# Editing a minibinder against the PhaE subunit of poly(3-hydroxyalkanoate) polymerase

The target was PhaE, a subunit of poly(3-hydroxyalkanoate) polymerase from a Deltaproteobacteria bacterium. Its site was mostly helical and mixed nonpolar patches with charged side chains.

Target sequence: MNKEFLEFWGNLLVDVARKQKRAAEIGQWISSGFKGFEDLTEQFKKFYGLDKLSENDPQYASLWEKSVSDFRSAFKEYLELFDVVSGEKYEEVARECKELKDKVKRLEERIKQLEALLGAKGFEYASVATEFQKLVEKQTREFQKMMEGFTAPFEKTDSKKSNT

Starting sequence of the 92-residue minibinder: GIVEEFRRAAAEIAEEFDRGNLAEALRLAEETKARLKRAIARLQRFIRENPPGSPAVRRAREDLAELFEVFGMVLAIRSRIYFELDIEEQNQ

Modelled complex:
Amino acid sequence: MNKEFLEFWGNLLVDVARKQKRAAEIGQWISSGFKGFEDLTEQFKKFYGLDKLSENDPQYASLWEKSVSDFRSAFKEYLELFDVVSGEKYEEVARECKELKDKVKRLEERIKQLEALLGAKGFEYASVATEFQKLVEKQTREFQKMMEGFTAPFEKTDSKKSNT
Amino acid sequence: GIVEEFRRAAAEIAEEFDRGNLAEALRLAEETKARLKRAIARLQRFIRENPPGSPAVRRAREDLAELFEVFGMVLAIRSRIYFELDIEEQNQ
Repeated sequence: MNKEFLEFWGNLLVDVARKQKRAAEIGQWISSGFKGFEDLTEQFKKFYGLDKLSENDPQYASLWEKSVSDFRSAFKEYLELFDVVSGEKYEEVARECKELKDKVKRLEERIKQLEALLGAKGFEYASVATEFQKLVEKQTREFQKMMEGFTAPFEKTDSKKSNT
Repeated sequence: GIVEEFRRAAAEIAEEFDRGNLAEALRLAEETKARLKRAIARLQRFIRENPPGSPAVRRAREDLAELFEVFGMVLAIRSRIYFELDIEEQNQ
């Protein structure tokens, strides 16, 4: 079992809450199919024993995809631990998202009513849909930050060390 | 202490894997994971219920960070066990 990868991985997960940039880099590495971070990818290969296979081996691609899938499942389960601990924050965000969705729906109805009364204005439904899509993207990023900030209470008593 | 117990438990999982005892390694991984989740929950409750900045809360925060590290390691080890088990299943 590759001890260097285990120590790196364990420390990296602790560091995620301390430095949001590293968490985003890990998320990108996993999402990109393990590209762009060659030292980390090499340690990953050693951990799964893939360094012992030629990349020309007919089975290499299948075993690579399997190792990535197994690792993504482990990472997802780690993030679920954060969900259990921060469930109250998640529920608050989910409630807020529902409230905003309802508000968008009501505004869309109001726009239709005004358009019917005054004749068609240049106010487009696509503009409202675009603003809703931006809100959904923002909520997704806030969820990612919540997962990254899960261990924030474990940092030093200096409550505002959030950059560098 | 409790952190050292869990670090040894994680090492024991890896040792069973290295011996080829995949079923026992998996059993130990699941057991250790369940124990870690309970220990983490207890420490988080302790930190929430006590004055921030007290020496006891500082120690609990240090232990909690160590347990999160071990939890991540146990999950990684288990993913490696699954990878090997699936290979064995294919080759039967």

The binder's third helix supplied most of the interface, while its first helix met target Met1 and its second reached target Glu77. All structures and binding effects were predicted by building and scoring models, and none was measured. Each trial edited the parent sequence, meaning the best design up to that point.

## The third helix and its surroundings

Trial 1 combined R78Q and R80Y in the third helix. Binder Arg78 had formed a salt bridge with target Glu77, while Arg80 had rested against target Met1, Phe47 and Tyr48 and hydrogen-bonded to the Phe47 backbone. The variant scored far below the parent sequence and could not be placed reliably on the target. Losing either arginine's polar interaction may have been responsible.

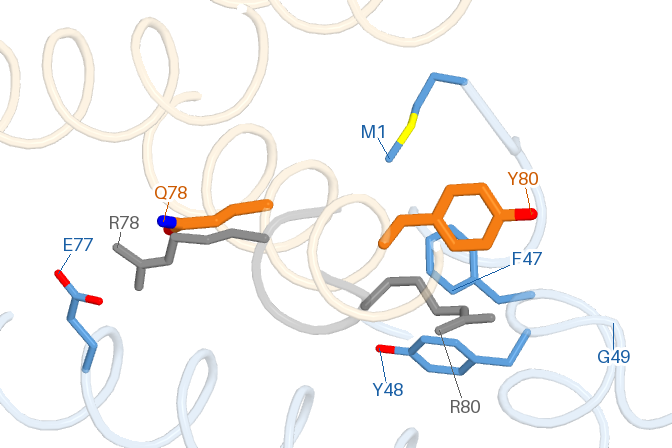
R80Y and R78Q are shown with target Met1, Phe47, Tyr48 and Glu77, with old side chains in gray, new ones in orange and target residues in blue. Dashes in these pictures mark polar contacts in a single prediction; some don't hold up in repeat predictions, and the text doesn't count them.

In trial 2, L75M replaced a leucine lying against target Ala74, Glu77 and Tyr78, and D86S removed an aspartate that paired with target Lys66 but sat near the like-charged Asp70. The modelled interaction got weaker, and no dependable binding arrangement emerged. A more flexible side chain and a lost salt bridge may have outweighed any relief of repulsion.

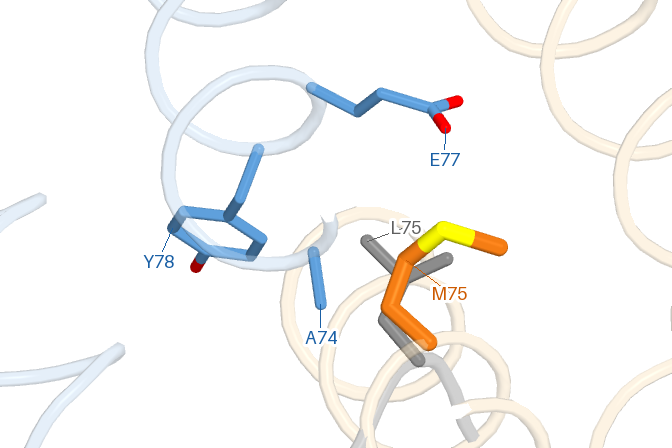
L75M is shown beside target Ala74, Glu77 and Tyr78.

Trial 3 paired Q44L, at a second-helix position that only grazed target Val85, with I77F, at a third-helix position touching target Met1 and Leu6. The pair was computed to be unfavorable. The new contacts were uncertain, although a phenyl ring may have been too bulky for the space that isoleucine filled.

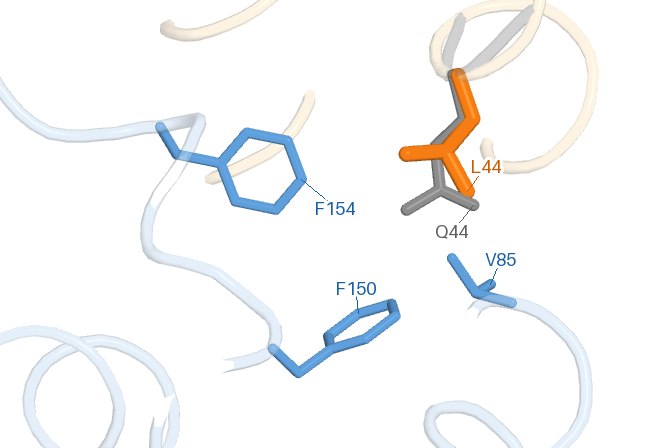
Q44L is shown near target Val85, Phe150 and Phe154, with the variant superimposed on the earlier pose.

Trial 4 introduced S79F and I87Y. Binder Ser79 had hydrogen-bonded to target Tyr48 and touched Asp70, and binder Ile87 had contacted target Leu63. The modelled interaction became much weaker, leaving the binder's placement unresolved. Both edits added bulk, and the phenylalanine side chain cannot supply serine's hydrogen bond, so crowding and a lost polar contact were plausible causes.

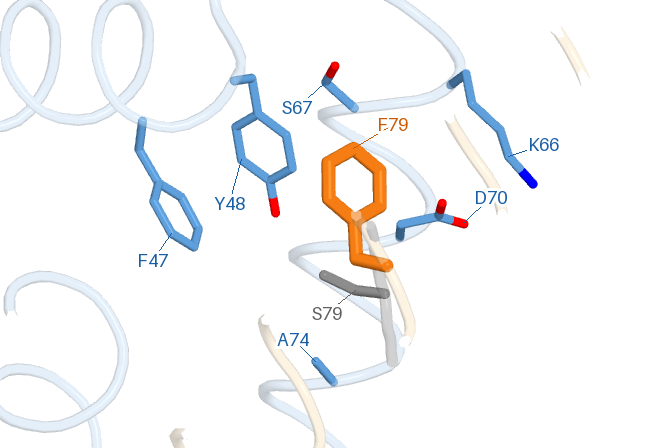
S79F is shown among target Phe47, Tyr48, Asp70 and Ala74.

## Around target Leu81 and Tyr48

Trial 5 made F68D together with R80Y. Binder Phe68 had lain against target Tyr78 and Leu81, and binder Arg80 against target Met1, Phe47 and Tyr48. This design scored far below the parent sequence and gave no trustworthy complex. A short acidic side chain could have been costly beside nonpolar residues, but R80Y, shared with trial 1, might also have explained the drop.

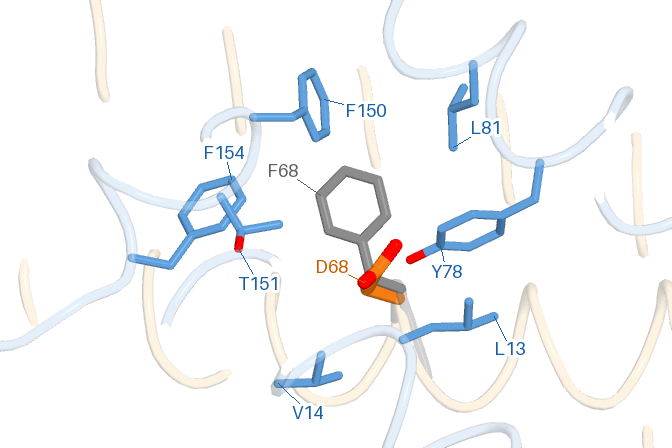
F68D is shown near target Tyr78 and Leu81, with the variant overlaid on the earlier pose.

Trial 6 changed the same phenylalanine beside target Tyr78 and Leu81, this time with the single edit F68R. It was computed to be favorable and was carried forward. Binder Arg68 contacted target Phe82, and binder Ile40 gained a contact with target Leu81, while binder Ala76 lost its contact with target Phe47. Arginine can lay its long chain against an aromatic ring while keeping its charge near water, which may have suited this position.

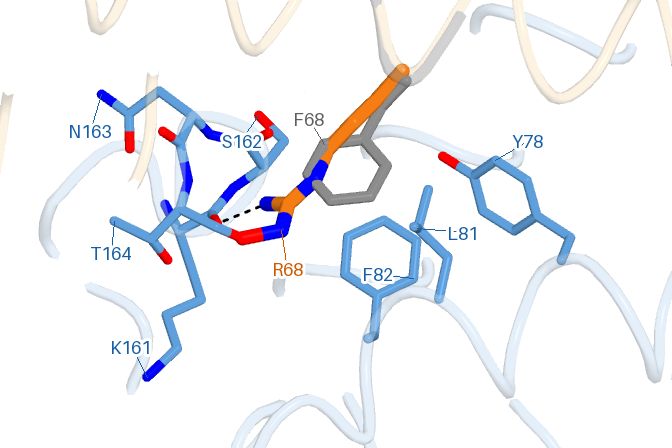
F68R is shown with target Tyr78, Leu81 and Phe82.

Trial 7 joined I47L, at a second-helix position without a persistent target contact, to R80K, at the arginine that bonded to the target Phe47 backbone. The result scored far below the new parent sequence. The binder shifted, and its Lys80 kept the hydrogen bond and the contacts with target Met1 and Phe47 but lost Tyr48. This suggested that arginine's broad, flat end mattered beyond its charge, although an effect of I47L could not be excluded.

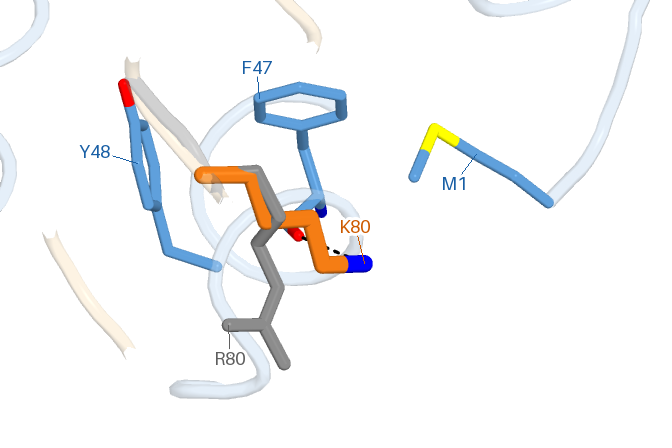
R80K is shown with target Met1, Phe47 and Tyr48, with the old binder superimposed on the new pose.

Trial 8 tested F83M alone, replacing a ring nestled among target Tyr48, Leu63, Lys66 and Ser67. The edit was computed to be strongly unfavorable. Binder Met83 retained the other contacts but lost target Lys66, while binder Ala76 regained target Phe47. A rigid aromatic ring probably filled this space better than a narrow, flexible chain.

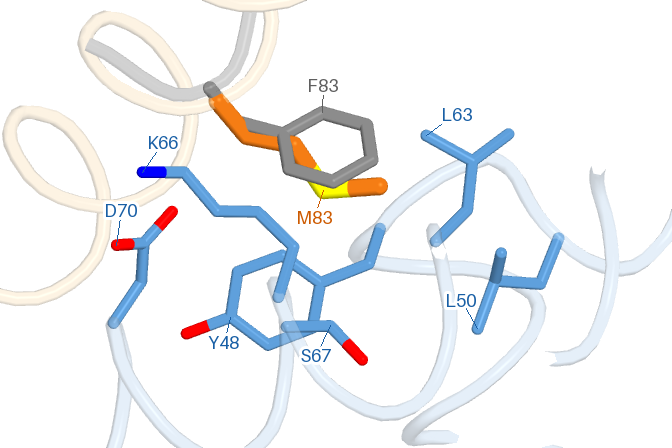
F83M is shown among target Tyr48, Leu63, Lys66 and Ser67.

## The target's amino-terminal region

Trial 9 combined A65L and M73T in the third helix. Binder Ala65 had scarcely reached target Val14, and binder Met73 had leaned on target Leu6. The modelled interaction got stronger, and both edits entered the parent sequence. In a shifted pose, Leu65 contacted target Val14 and Arg18, Thr73 still touched target Leu6, and binder Lys37 reached target Leu81. The leucine may have covered surface that alanine left open, but neither edit was tested alone.

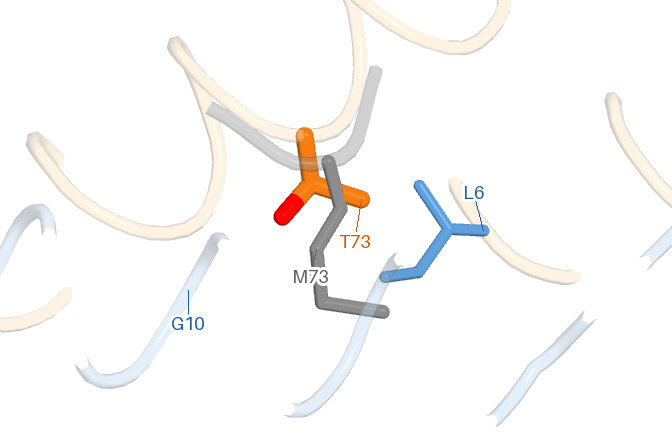
M73T is shown beside target Leu6 and Gly10.

In trial 10, F17I altered a first-helix ring touching target Met1, and F71Q altered a third-helix ring touching target Tyr78 and Leu81. The variant scored far below the parent sequence. Ile17 kept its contact, but Gln71 retained only target Leu81. The binder moved, gaining a backbone hydrogen bond between its Arg68 and target Tyr78, while its Lys37 and Ile77 parted from target Leu81 and Met1, respectively. Exchanging aromatic packing for a polar amide was a likely contributor.

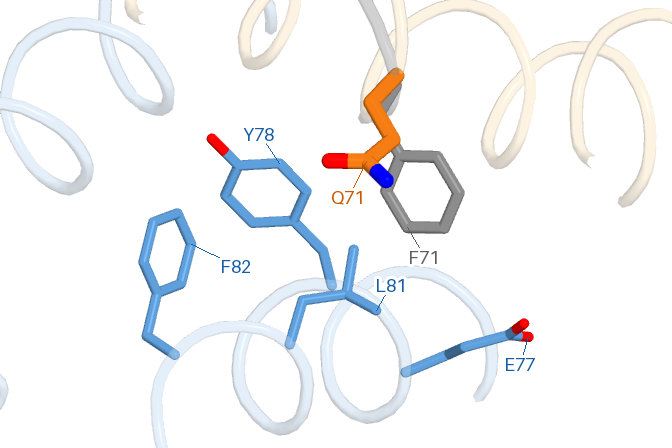
F71Q is shown with target Glu77, Tyr78, Leu81 and Phe82.

Trial 11 made D18L and L64M. Binder Asp18, in the first helix, had hydrogen-bonded to the backbone of target Met1, whereas binder Leu64 had no consistent target contact. The modelled interaction became much weaker. The pose changed, with binder Lys33 settling against target Glu77 and binder Leu18 only brushing target Met1. The missing hydrogen bond offered a reasonable explanation, though L64M might have acted indirectly.

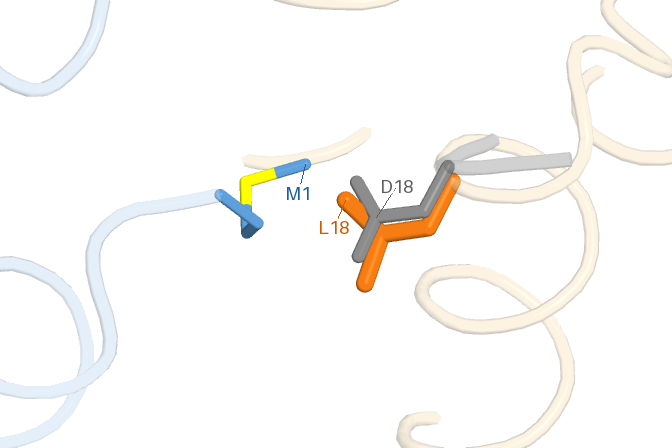
D18L is shown next to target Met1.

## The surface around target Phe47, Tyr48 and Asp70

Trial 12 paired R80V with F83H. The arginine had engaged target Met1, Phe47 and Tyr48, and the phenylalanine target Tyr48, Leu63, Lys66 and Ser67. Together the edits were computed to be unfavorable. Val80 kept the packing without the backbone hydrogen bond, and His83 lost target Leu63. Elsewhere, binder Ala76 gained target Phe47, binder Lys37 left target Leu81, and binder Asp86 was no longer close to target Asp70. The lost interactions probably imposed a cost, perhaps softened by retaining a ring and easing repulsion.

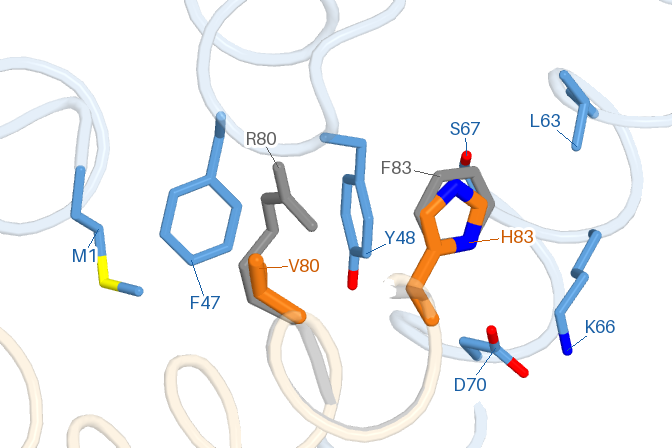
F83H and R80V are shown with target Met1, Phe47, Tyr48, Leu63 and Lys66, with the old binder overlaid on the new pose.

Trial 13 introduced L75N and S79D. Binder Leu75 had been lying against target Glu77 and Tyr78, and binder Ser79 had bonded to target Tyr48 beside Asp70. The design scored far below the parent sequence, with no reliable bound structure. Asparagine offered less nonpolar surface, and the new aspartate may have been repelled by target Asp70.

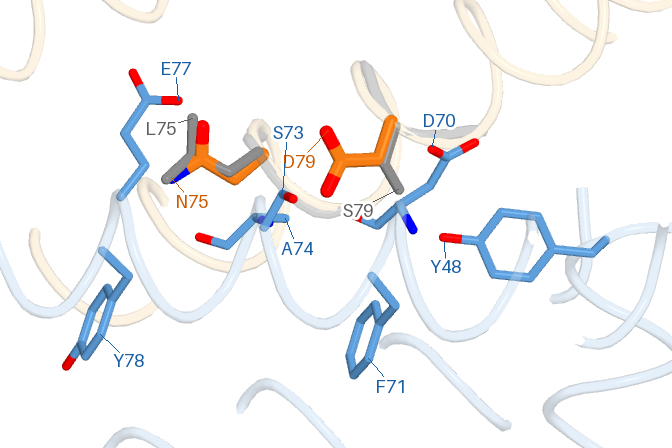
L75N and S79D are shown with target Tyr48, Asp70, Glu77 and Tyr78, with the variant superimposed on the earlier pose.

Trial 14 replaced two arginines, with R68K at the contact with target Phe82 and R80P at the contact with target Met1, Phe47 and Tyr48. The combination was computed to be strongly unfavorable, and its binding geometry remained uncertain. Proline lacks the backbone hydrogen needed for regular helical bonding and probably disturbed the third helix, so little could be concluded about Lys68.

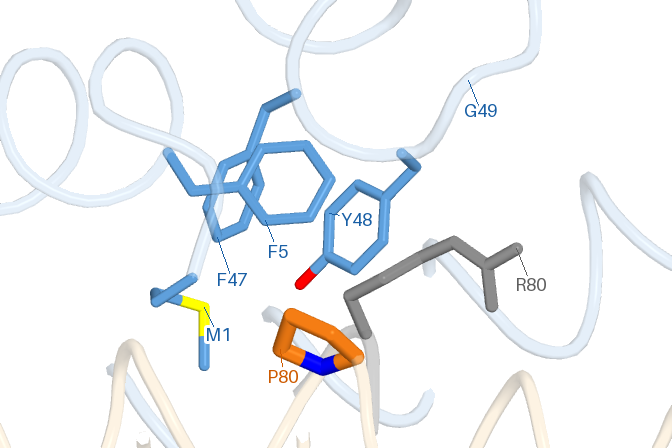
R80P is shown near target Met1, Phe47 and Tyr48.

## Contacts with target Glu77 and Leu6

Trial 15 combined K33T and T73G. Binder Lys33, in the second helix, had formed a salt bridge with target Glu77, and binder Thr73 had touched target Leu6. The modelled interaction got much weaker. Both new residues hardly reached those partners. As the binder shifted, its Lys37 left target Leu81 to form a salt bridge with Glu77, and its Glu69 lost target Gly10. The substitute bridge apparently did not compensate, and glycine may also have loosened the helix.

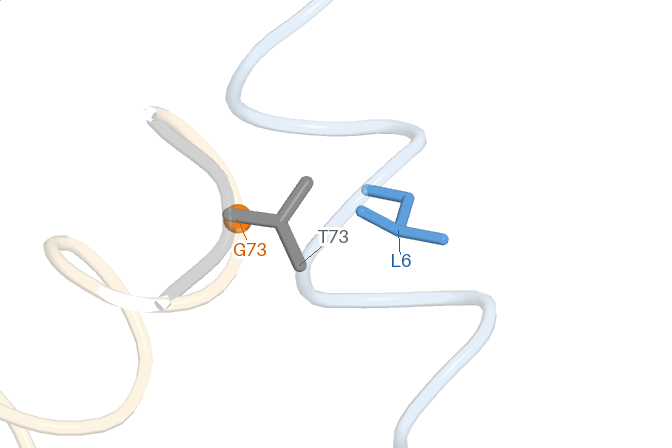
T73G is shown beside target Leu6, with the old binder superimposed on the new pose.

Trial 16 made K33R and T73L at the same positions, which faced target Glu77 and Leu6. The variant scored above the parent sequence, and both edits were kept. Arg33 preserved the salt bridge, while Leu73 contacted target Trp9 and Gly10 as well as Leu6. Broader nonpolar packing was a plausible reason, although the contributions of the two edits were not separated.

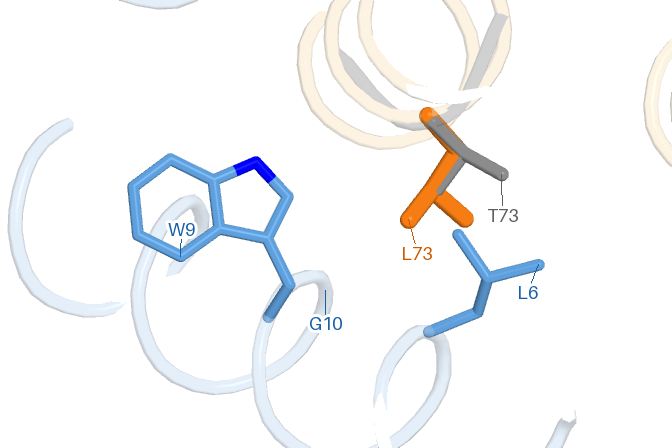
T73L is shown with target Leu6, Trp9 and Gly10.

## The whole interface

The best design came from trial 16 and differed from the start by K33R, A65L, F68R and M73L. It scored far above the starting design, and its interface was predicted with confidence.

Final sequence: GIVEEFRRAAAEIAEEFDRGNLAEALRLAEETRARLKRAIARLQRFIRENPPGSPAVRRAREDLLELREVFGLVLAIRSRIYFELDIEEQNQ

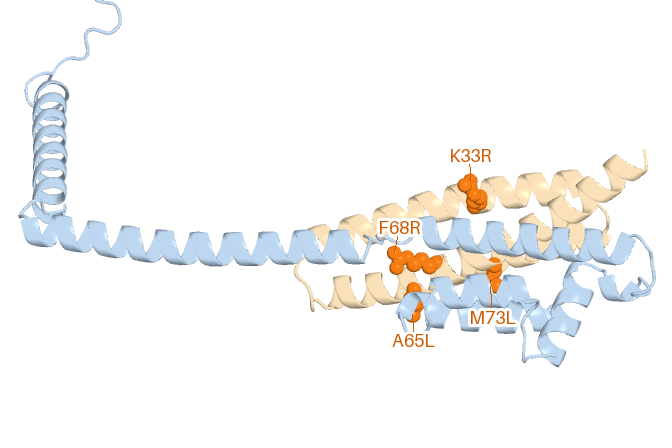
The final complex is shown with the target in pale blue, the binder in pale orange and the side chains that differ from the start as orange spheres.

The predictions favored a binder whose third helix combined nonpolar packing with well-placed polar groups. The clearest evidence, from single edits, supported phenylalanine over methionine at binder position 83, beside target Tyr48 and Leu63, and arginine over phenylalanine at position 68, beside target Phe82.

Paired edits gave more tentative support to binder leucines at positions 65 and 73 against the target's amino-terminal helix, and to Phe71 and Leu75 against target Tyr78. The favored polar groups were Arg80 at the target Phe47 backbone, a small Ser79 at target Tyr48, Asp18 at the target Met1 backbone, and long basic side chains at positions 33 and 78 facing target Glu77. The predictions disfavored designs that replaced binder Arg80, put bulk or negative charge at position 79, made position 71 or 75 polar, or introduced glycine or proline at contact positions in the third helix.